Fitting a nanobody to a bacterial monooxygenase

How does a binder grip a surface where oily side chains lie among charged ones, and where much of the backbone is already hydrogen bonded within helices and strands? Burying nonpolar atoms usually pays, but polar groups stripped of water need new partners. This is the problem that a bacterial antibiotic biosynthesis monooxygenase poses for a 123-residue nanobody. Every structure and binding outcome here comes from computation, not experiment.

The target sequence is: MSADTNDTGGNKSFIVIVTPRARPDKVDSARHALEAIAEPTRANPDCYEFRIFQDKNDLQSFTLIERWVSLDAVLVHGRRDYMAEYMALKDDIFETPPRGKFFHELSTARSDD

The starting nanobody is: QVQLQESGGGLVQAGGSLRLSCAASERIFRTYNIGWFRQAPGREREFLAQILRIENYPYYAESVKDRTTISRDNAKNTVYLEMNNLNADDTGIYFCAASDPDNIRLWVGPDYWGQGTQVTVSS

Numbering runs sequentially along each chain, not by an antibody scheme. Each variant makes a swap in the incumbent, the best binder so far, and is compared with it.

In the binder's CDR3 loop, R105 hydrogen bonds to the backbone of target V74 and rests against G78. Is predicted binding stronger or weaker with R105Q? Weaker. The variant cannot be placed reliably on the target, so it is only a guess that the shorter glutamine covers the helix less well.

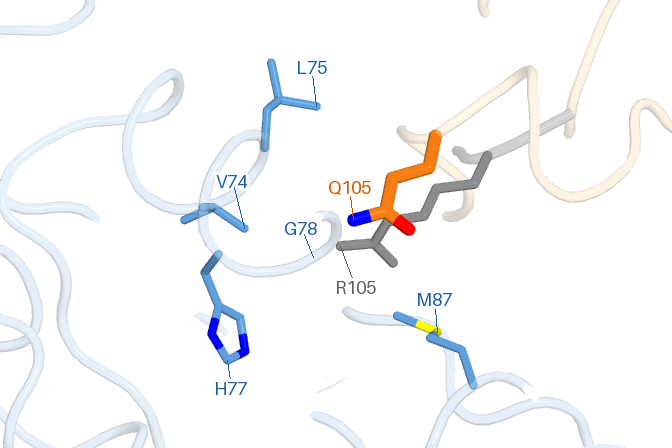
R105Q is shown with the old side chain gray, the new one orange, and target V74, L75, H77, G78 and M87 blue. Here and below, any dashes link polar atoms that lie close in one sampled model; a bond that most other predictions lack is treated as absent in the text.

Nearby, binder V108 only grazes target K90. Does V108Y leave the predicted affinity intact? Yes, it is about the same. The tyrosine reaches target M87, K90 and P98, and binder D102 gains a salt bridge to target K101, but these additions bring no clear benefit. The incumbent stays.

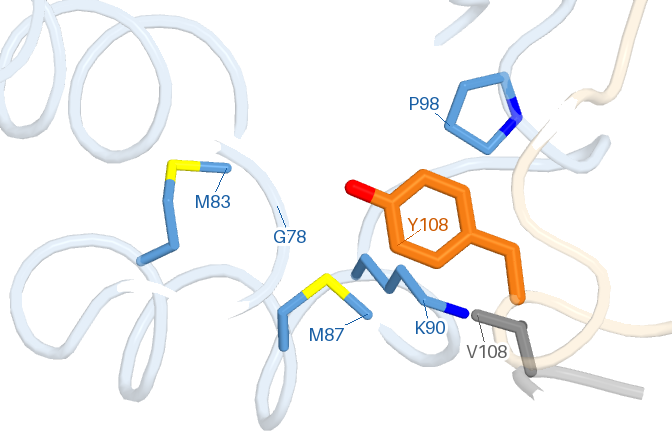
V108Y is shown with target G78, M83, M87, K90 and P98.

In CDR2, R53 has no lasting contact with the target. Which way, if any, does R53L move predicted binding? Neither way, appreciably. The variant's placement is uncertain, which limits what the tie can teach, and arginine stays.

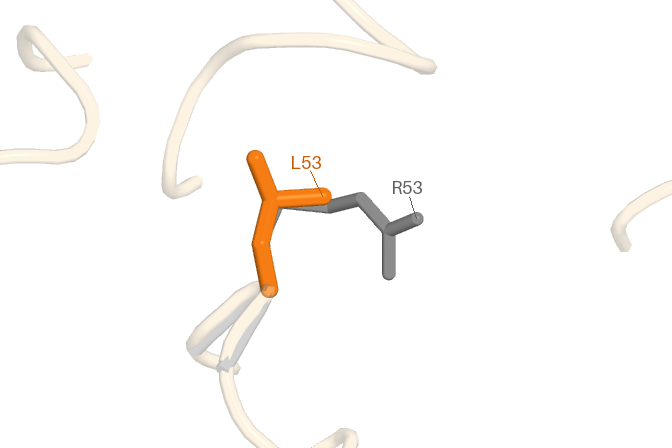
R53L is shown with no target residue near enough to draw.

Binder E55 lies against target F14. Will E55W let the modelled binder engage more strongly? No, less strongly. No dependable arrangement of the complex emerges; perhaps the bulky indole is hard to accommodate, even beside an aromatic partner.

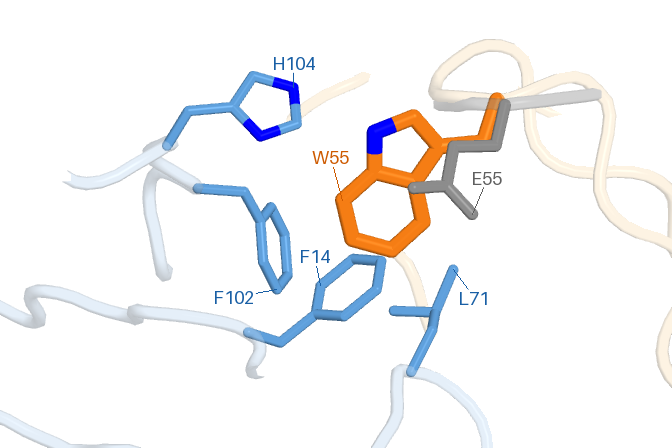
E55W is laid onto the earlier design's pose beside target F14, L71, F102 and H104.

Return to binder R105, with its bond to the target's V74 backbone and its contact with G78. Does R105Y weaken predicted binding? No, it strengthens it greatly, and this variant becomes the incumbent. Tyrosine keeps the hydrogen bond and lies across target V74, L75, G78 and M87. Binder W107 now touches target G78 and bonds to its backbone, while binder V108 meets target M87. Glycine has no side chain, so G78 probably leaves room for a flat ring to settle against the helix.

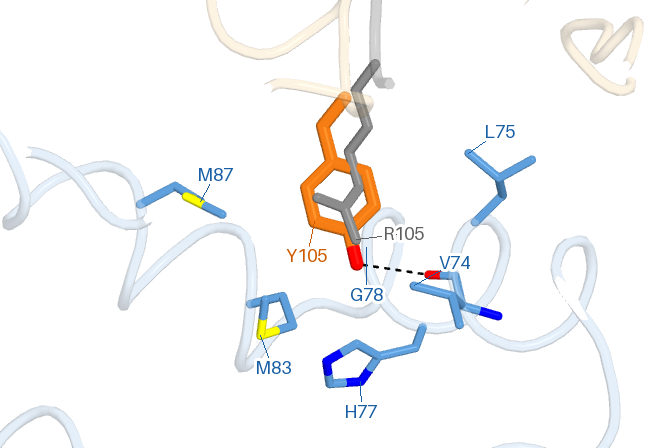
R105Y is shown with target V74, L75, G78 and M87.

In CDR2, L52 nestles against target L71 and L75. Should you expect stronger or weaker binding from L52Y? Far weaker. The tyrosine retains only L75, and binder Y105 loses both its V74 hydrogen bond and its L75 contact. Gains elsewhere, including a bond from binder Y59 to target R79, do not compensate. The larger ring may push the binder out of its close fit.

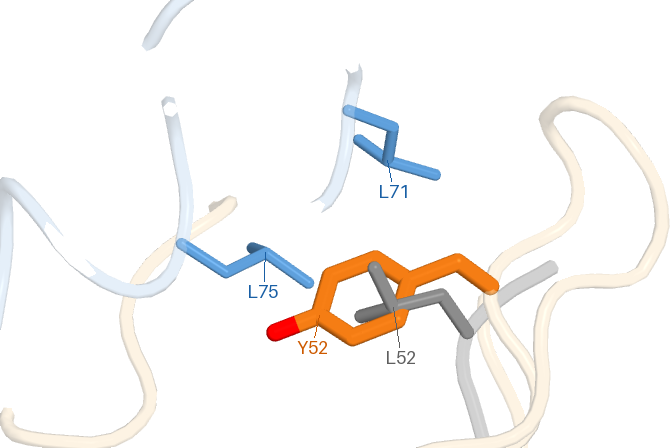
L52Y is shown with target L71 and L75.

Binder I104 touches target L75 and F102 in the incumbent. Does the computed affinity survive I104V? Yes, essentially unchanged. Valine keeps both partners, suggesting that isoleucine's extra carbon contributes little. The swap is not adopted.

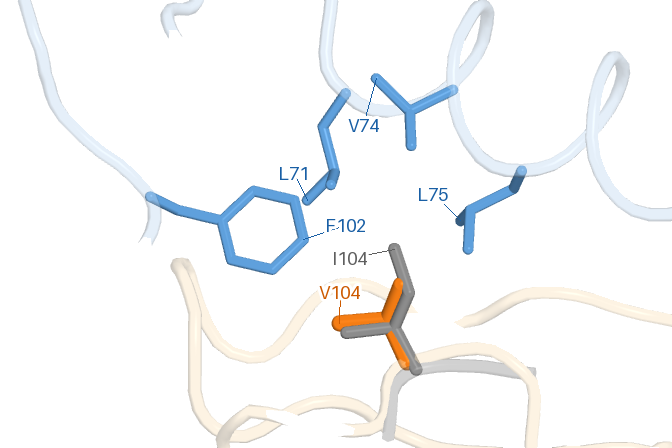
I104V is shown with target L71, V74, L75 and F102.

Binder Y59 leans on target L75 and R79. In which direction, if either, does Y59K shift predicted binding? Sharply downward. The variant finds no reliable position. A plausible reason is that lysine gives up the broad ring and brings positive charge near the target's arginine.

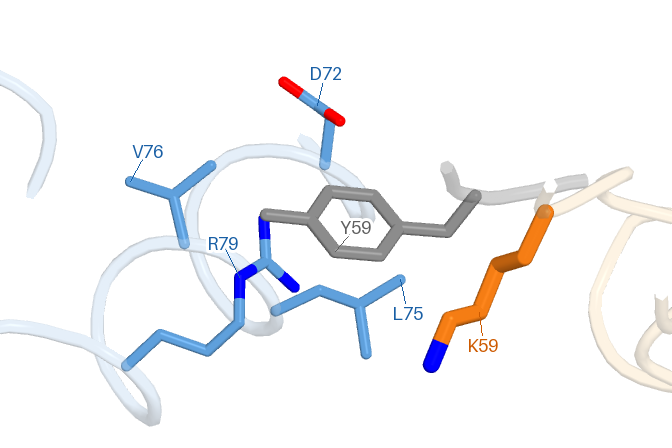
Y59K is shown with target D72, L75, V76 and R79.

Binder I104 still sits against target L75 and F102. Will I104F give a stronger predicted grip? Yes, and the incumbent becomes I104F/R105Y. Phenylalanine touches V16, G100 and F102 on the target's strands and V74 on its helix. Binder E55 also picks up target F14, and binder W107 picks up target L75. The nonpolar ring seems to span a space between helix and strands that isoleucine and valine fill only partly.

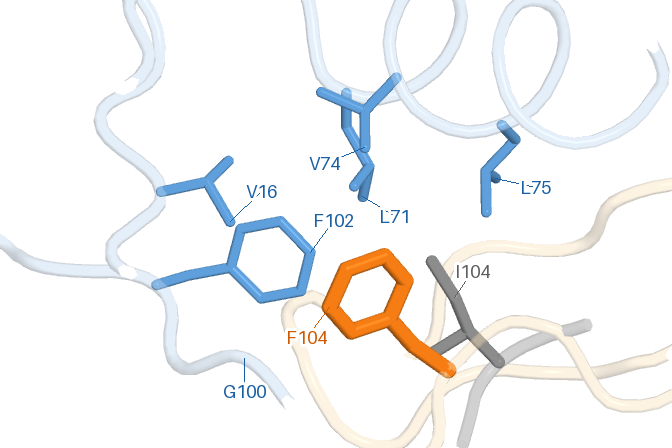
I104F is shown with target V16, V74, G100 and F102.

Consider binder Y59 again, resting on target L75 and R79. Is Y59V predicted to bind more strongly or more weakly? Much more weakly, with no trustworthy placement. Valine adds no charge, so the simplest explanation covering both valine and lysine is that this position needs tyrosine's reach and flat surface.

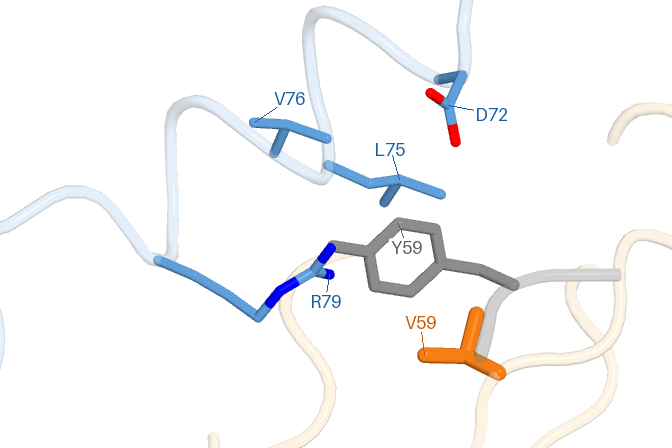
Y59V is shown with target D72, L75, V76 and R79.

Binder Y105 covers target V74, L75, G78 and M87 and bonds to the V74 backbone. Does Y105W preserve the predicted affinity? No, it drops steeply. Tryptophan keeps the bond and adds target H77 and M83, but no longer lies snugly on V74, and binder W107 loses its bond to target G78. The larger ring probably disturbs the fit around it.

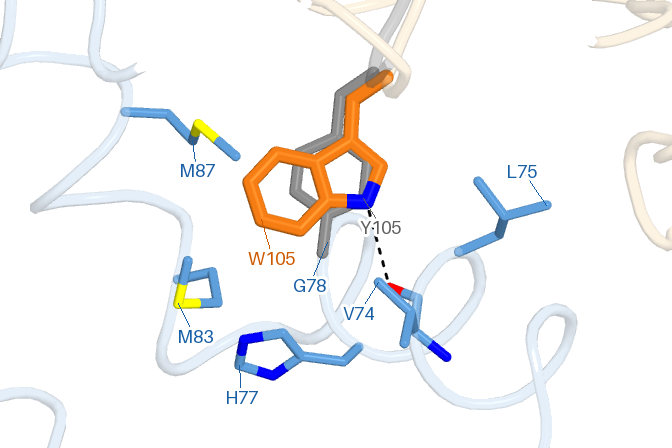
Y105W is shown with target V74, L75, H77, G78, M83 and M87.

Binder F104 sits among target V16, V74, G100 and F102. Where does F104H take predicted binding? A long way down. Histidine bonds to the G100 backbone but gives up V16 and V74, and binder W107 loses its bond to target G78. A new hydrogen bond apparently cannot repay putting a smaller, polar ring in oily surroundings.

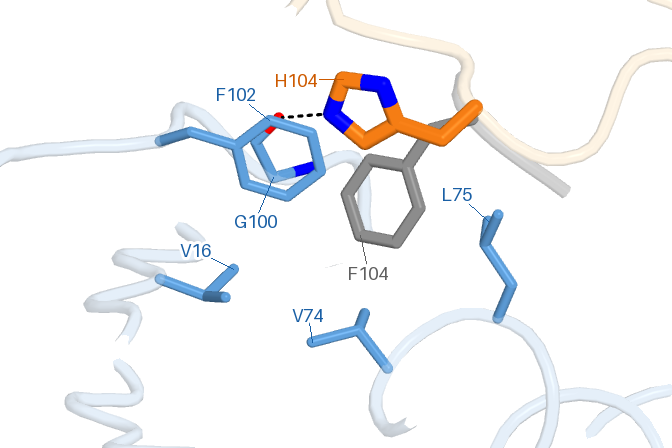
F104H is shown with target V16, V74, G100 and F102.

Binder E55 touches target F14 in this incumbent. Will E55Y tighten the modelled binding? No, it loosens it greatly. Tyrosine still meets F14, while binder I54 loses target L71. That small change hardly explains so large a drop, though the tyrosine and tryptophan results both suggest that big rings fit poorly here.

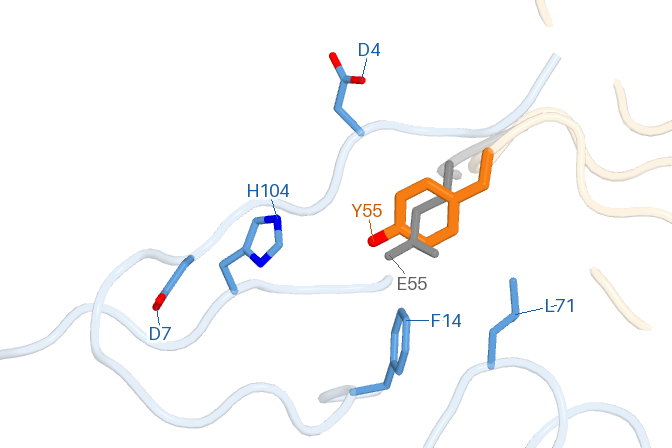
E55Y is shown with target D4, D7, F14, L71 and H104.

Binder Y57 contacts target L71, D72 and L75 and hydrogen bonds to D72. Does Y57F weaken predicted binding? Yes, it does. The ring keeps its neighbours, but the hydrogen bond disappears and binder I54 slips off target L71. Since only the hydroxyl is removed, its pairing with the aspartate likely matters.

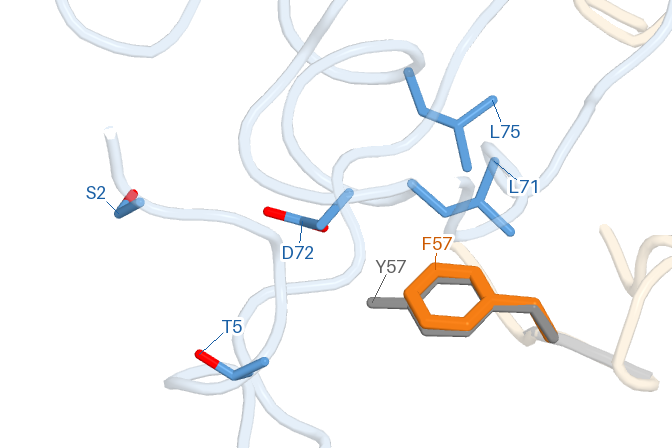
Y57F is shown with target L71, D72 and L75.

Binder P101 just brushes target G100. Is stronger or weaker the word for predicted binding with P101R? Weaker. Arginine finds no stable partner, and binder D111 loses its salt bridge to target R99. Proline's rigidity may help shape CDR3, or the added charge may disturb that pairing.

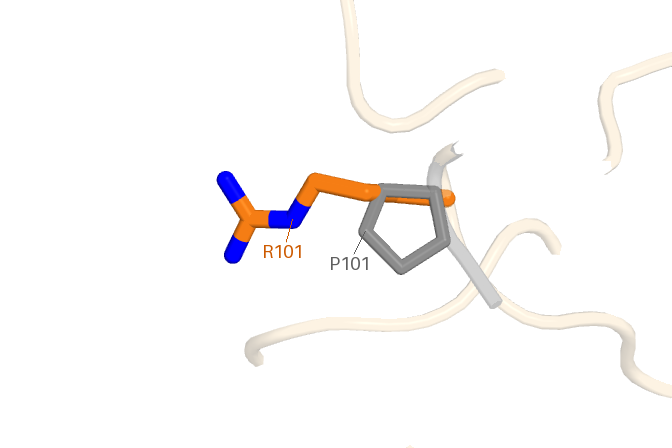
P101R is shown with no target residue close enough to appear.

Binder L52 remains against target L71 and L75. Does L52G leave the expected affinity intact? No, it falls a long way, and the complex cannot be modelled with confidence. Glycine presumably leaves a gap and loosens the loop. With tyrosine also faring badly, a medium nonpolar side chain looks best suited.

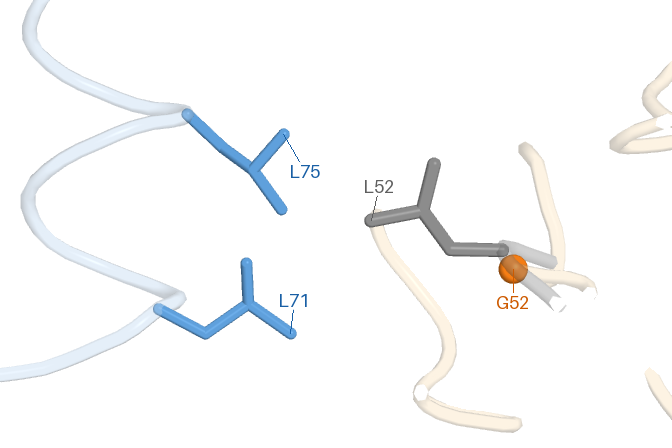
L52G is laid onto the earlier design's pose beside target L71 and L75.

Binder V108 now rests on target M87 and K90. Which way, if any, does V108Y move predicted binding in this setting? Upward, making I104F/R105Y/V108Y the incumbent. Tyrosine lies against target G78, A84 and M87 and hydrogen bonds to the G78 and A84 backbones, while its own backbone bonds to K90. Binder D102 switches its salt bridge from target K101 to R99. The same swap was neutral earlier, so I104F/R105Y probably repositions the loop, although the share of each swap is unknown.

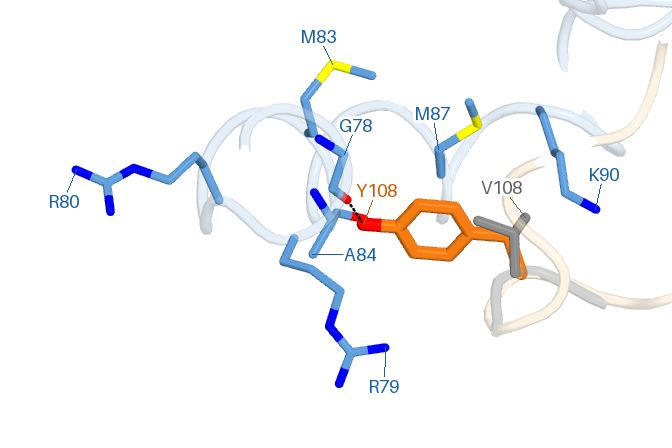
V108Y is shown with target G78, A84, M87 and K90.

Binder Y108 thus links the backbones of target G78 and A84. Will Y108H let the binder engage more strongly in the prediction? No, less strongly. Histidine keeps the G78 and K90 bonds but loses the one to A84, and binder D102 returns from target R99 to K101. The shorter ring seems unable to bridge the same distance.

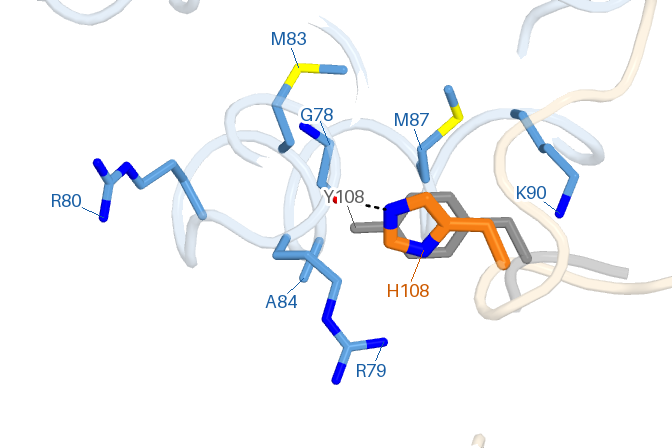
Y108H is shown with target G78, A84, M87 and K90.

Binder Y105 still bonds to the target's V74 backbone and covers V74, L75, G78 and M87. Does Y105T weaken computed binding? Yes, severely, leaving no convincing bound arrangement. Threonine offers a hydroxyl too, but probably on too short a side chain to reach the backbone or cover the helix.

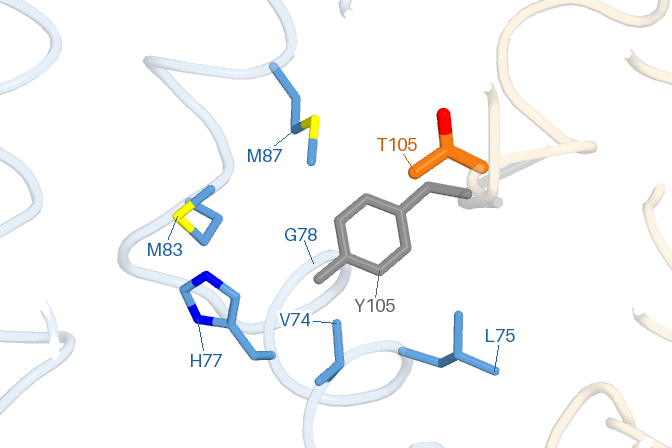
Y105T is shown with target V74, L75, G78 and M87.

The best design overall is I104F/R105Y/V108Y. It is predicted to bind far better than the starting nanobody, and its interface is modelled with confidence.

Its sequence is: QVQLQESGGGLVQAGGSLRLSCAASERIFRTYNIGWFRQAPGREREFLAQILRIENYPYYAESVKDRTTISRDNAKNTVYLEMNNLNADDTGIYFCAASDPDNFYLWYGPDYWGQGTQVTVSS

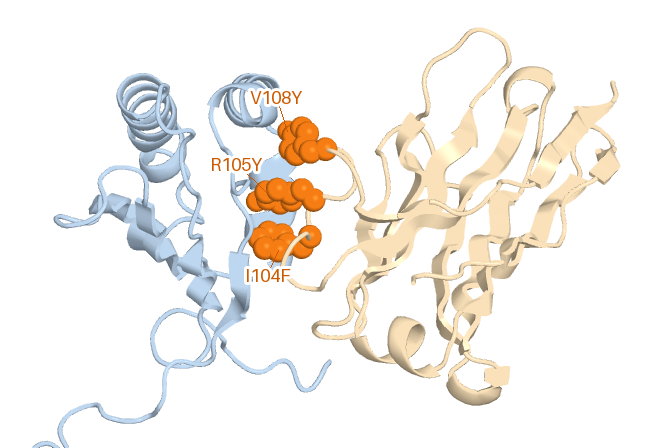
The final complex is shown with the target pale blue, the binder pale orange and the I104F/R105Y/V108Y side chains as orange spheres.

What, then, does this target want from a binder? In CDR3, the predictions favor rings matched to their surroundings: nonpolar phenylalanine at 104 between target V16, V74 and F102, and tyrosines at 105 and 108 that cover helical surface while bonding to its backbone. Binder W107 adds to the hold on target G78, and binder D102 and D111 pair with target R99, though no swap tests those residues directly.

In CDR2, the predictions favor keeping leucine at 52 against target L71 and L75, glutamate over a large ring at 55, and tyrosines at 57 and 59, the first for its hydroxyl bond to target D72 and the second for its spread over L75 and R79. They disfavor extra bulk at 52 or 105, a polar ring at 104, arginine in place of proline at 101, and trimming side chains that already fit at 52, 59, 105 or 108. Added contacts alone do not ensure better predicted binding, and a neutral swap can deserve another look once its neighbours change.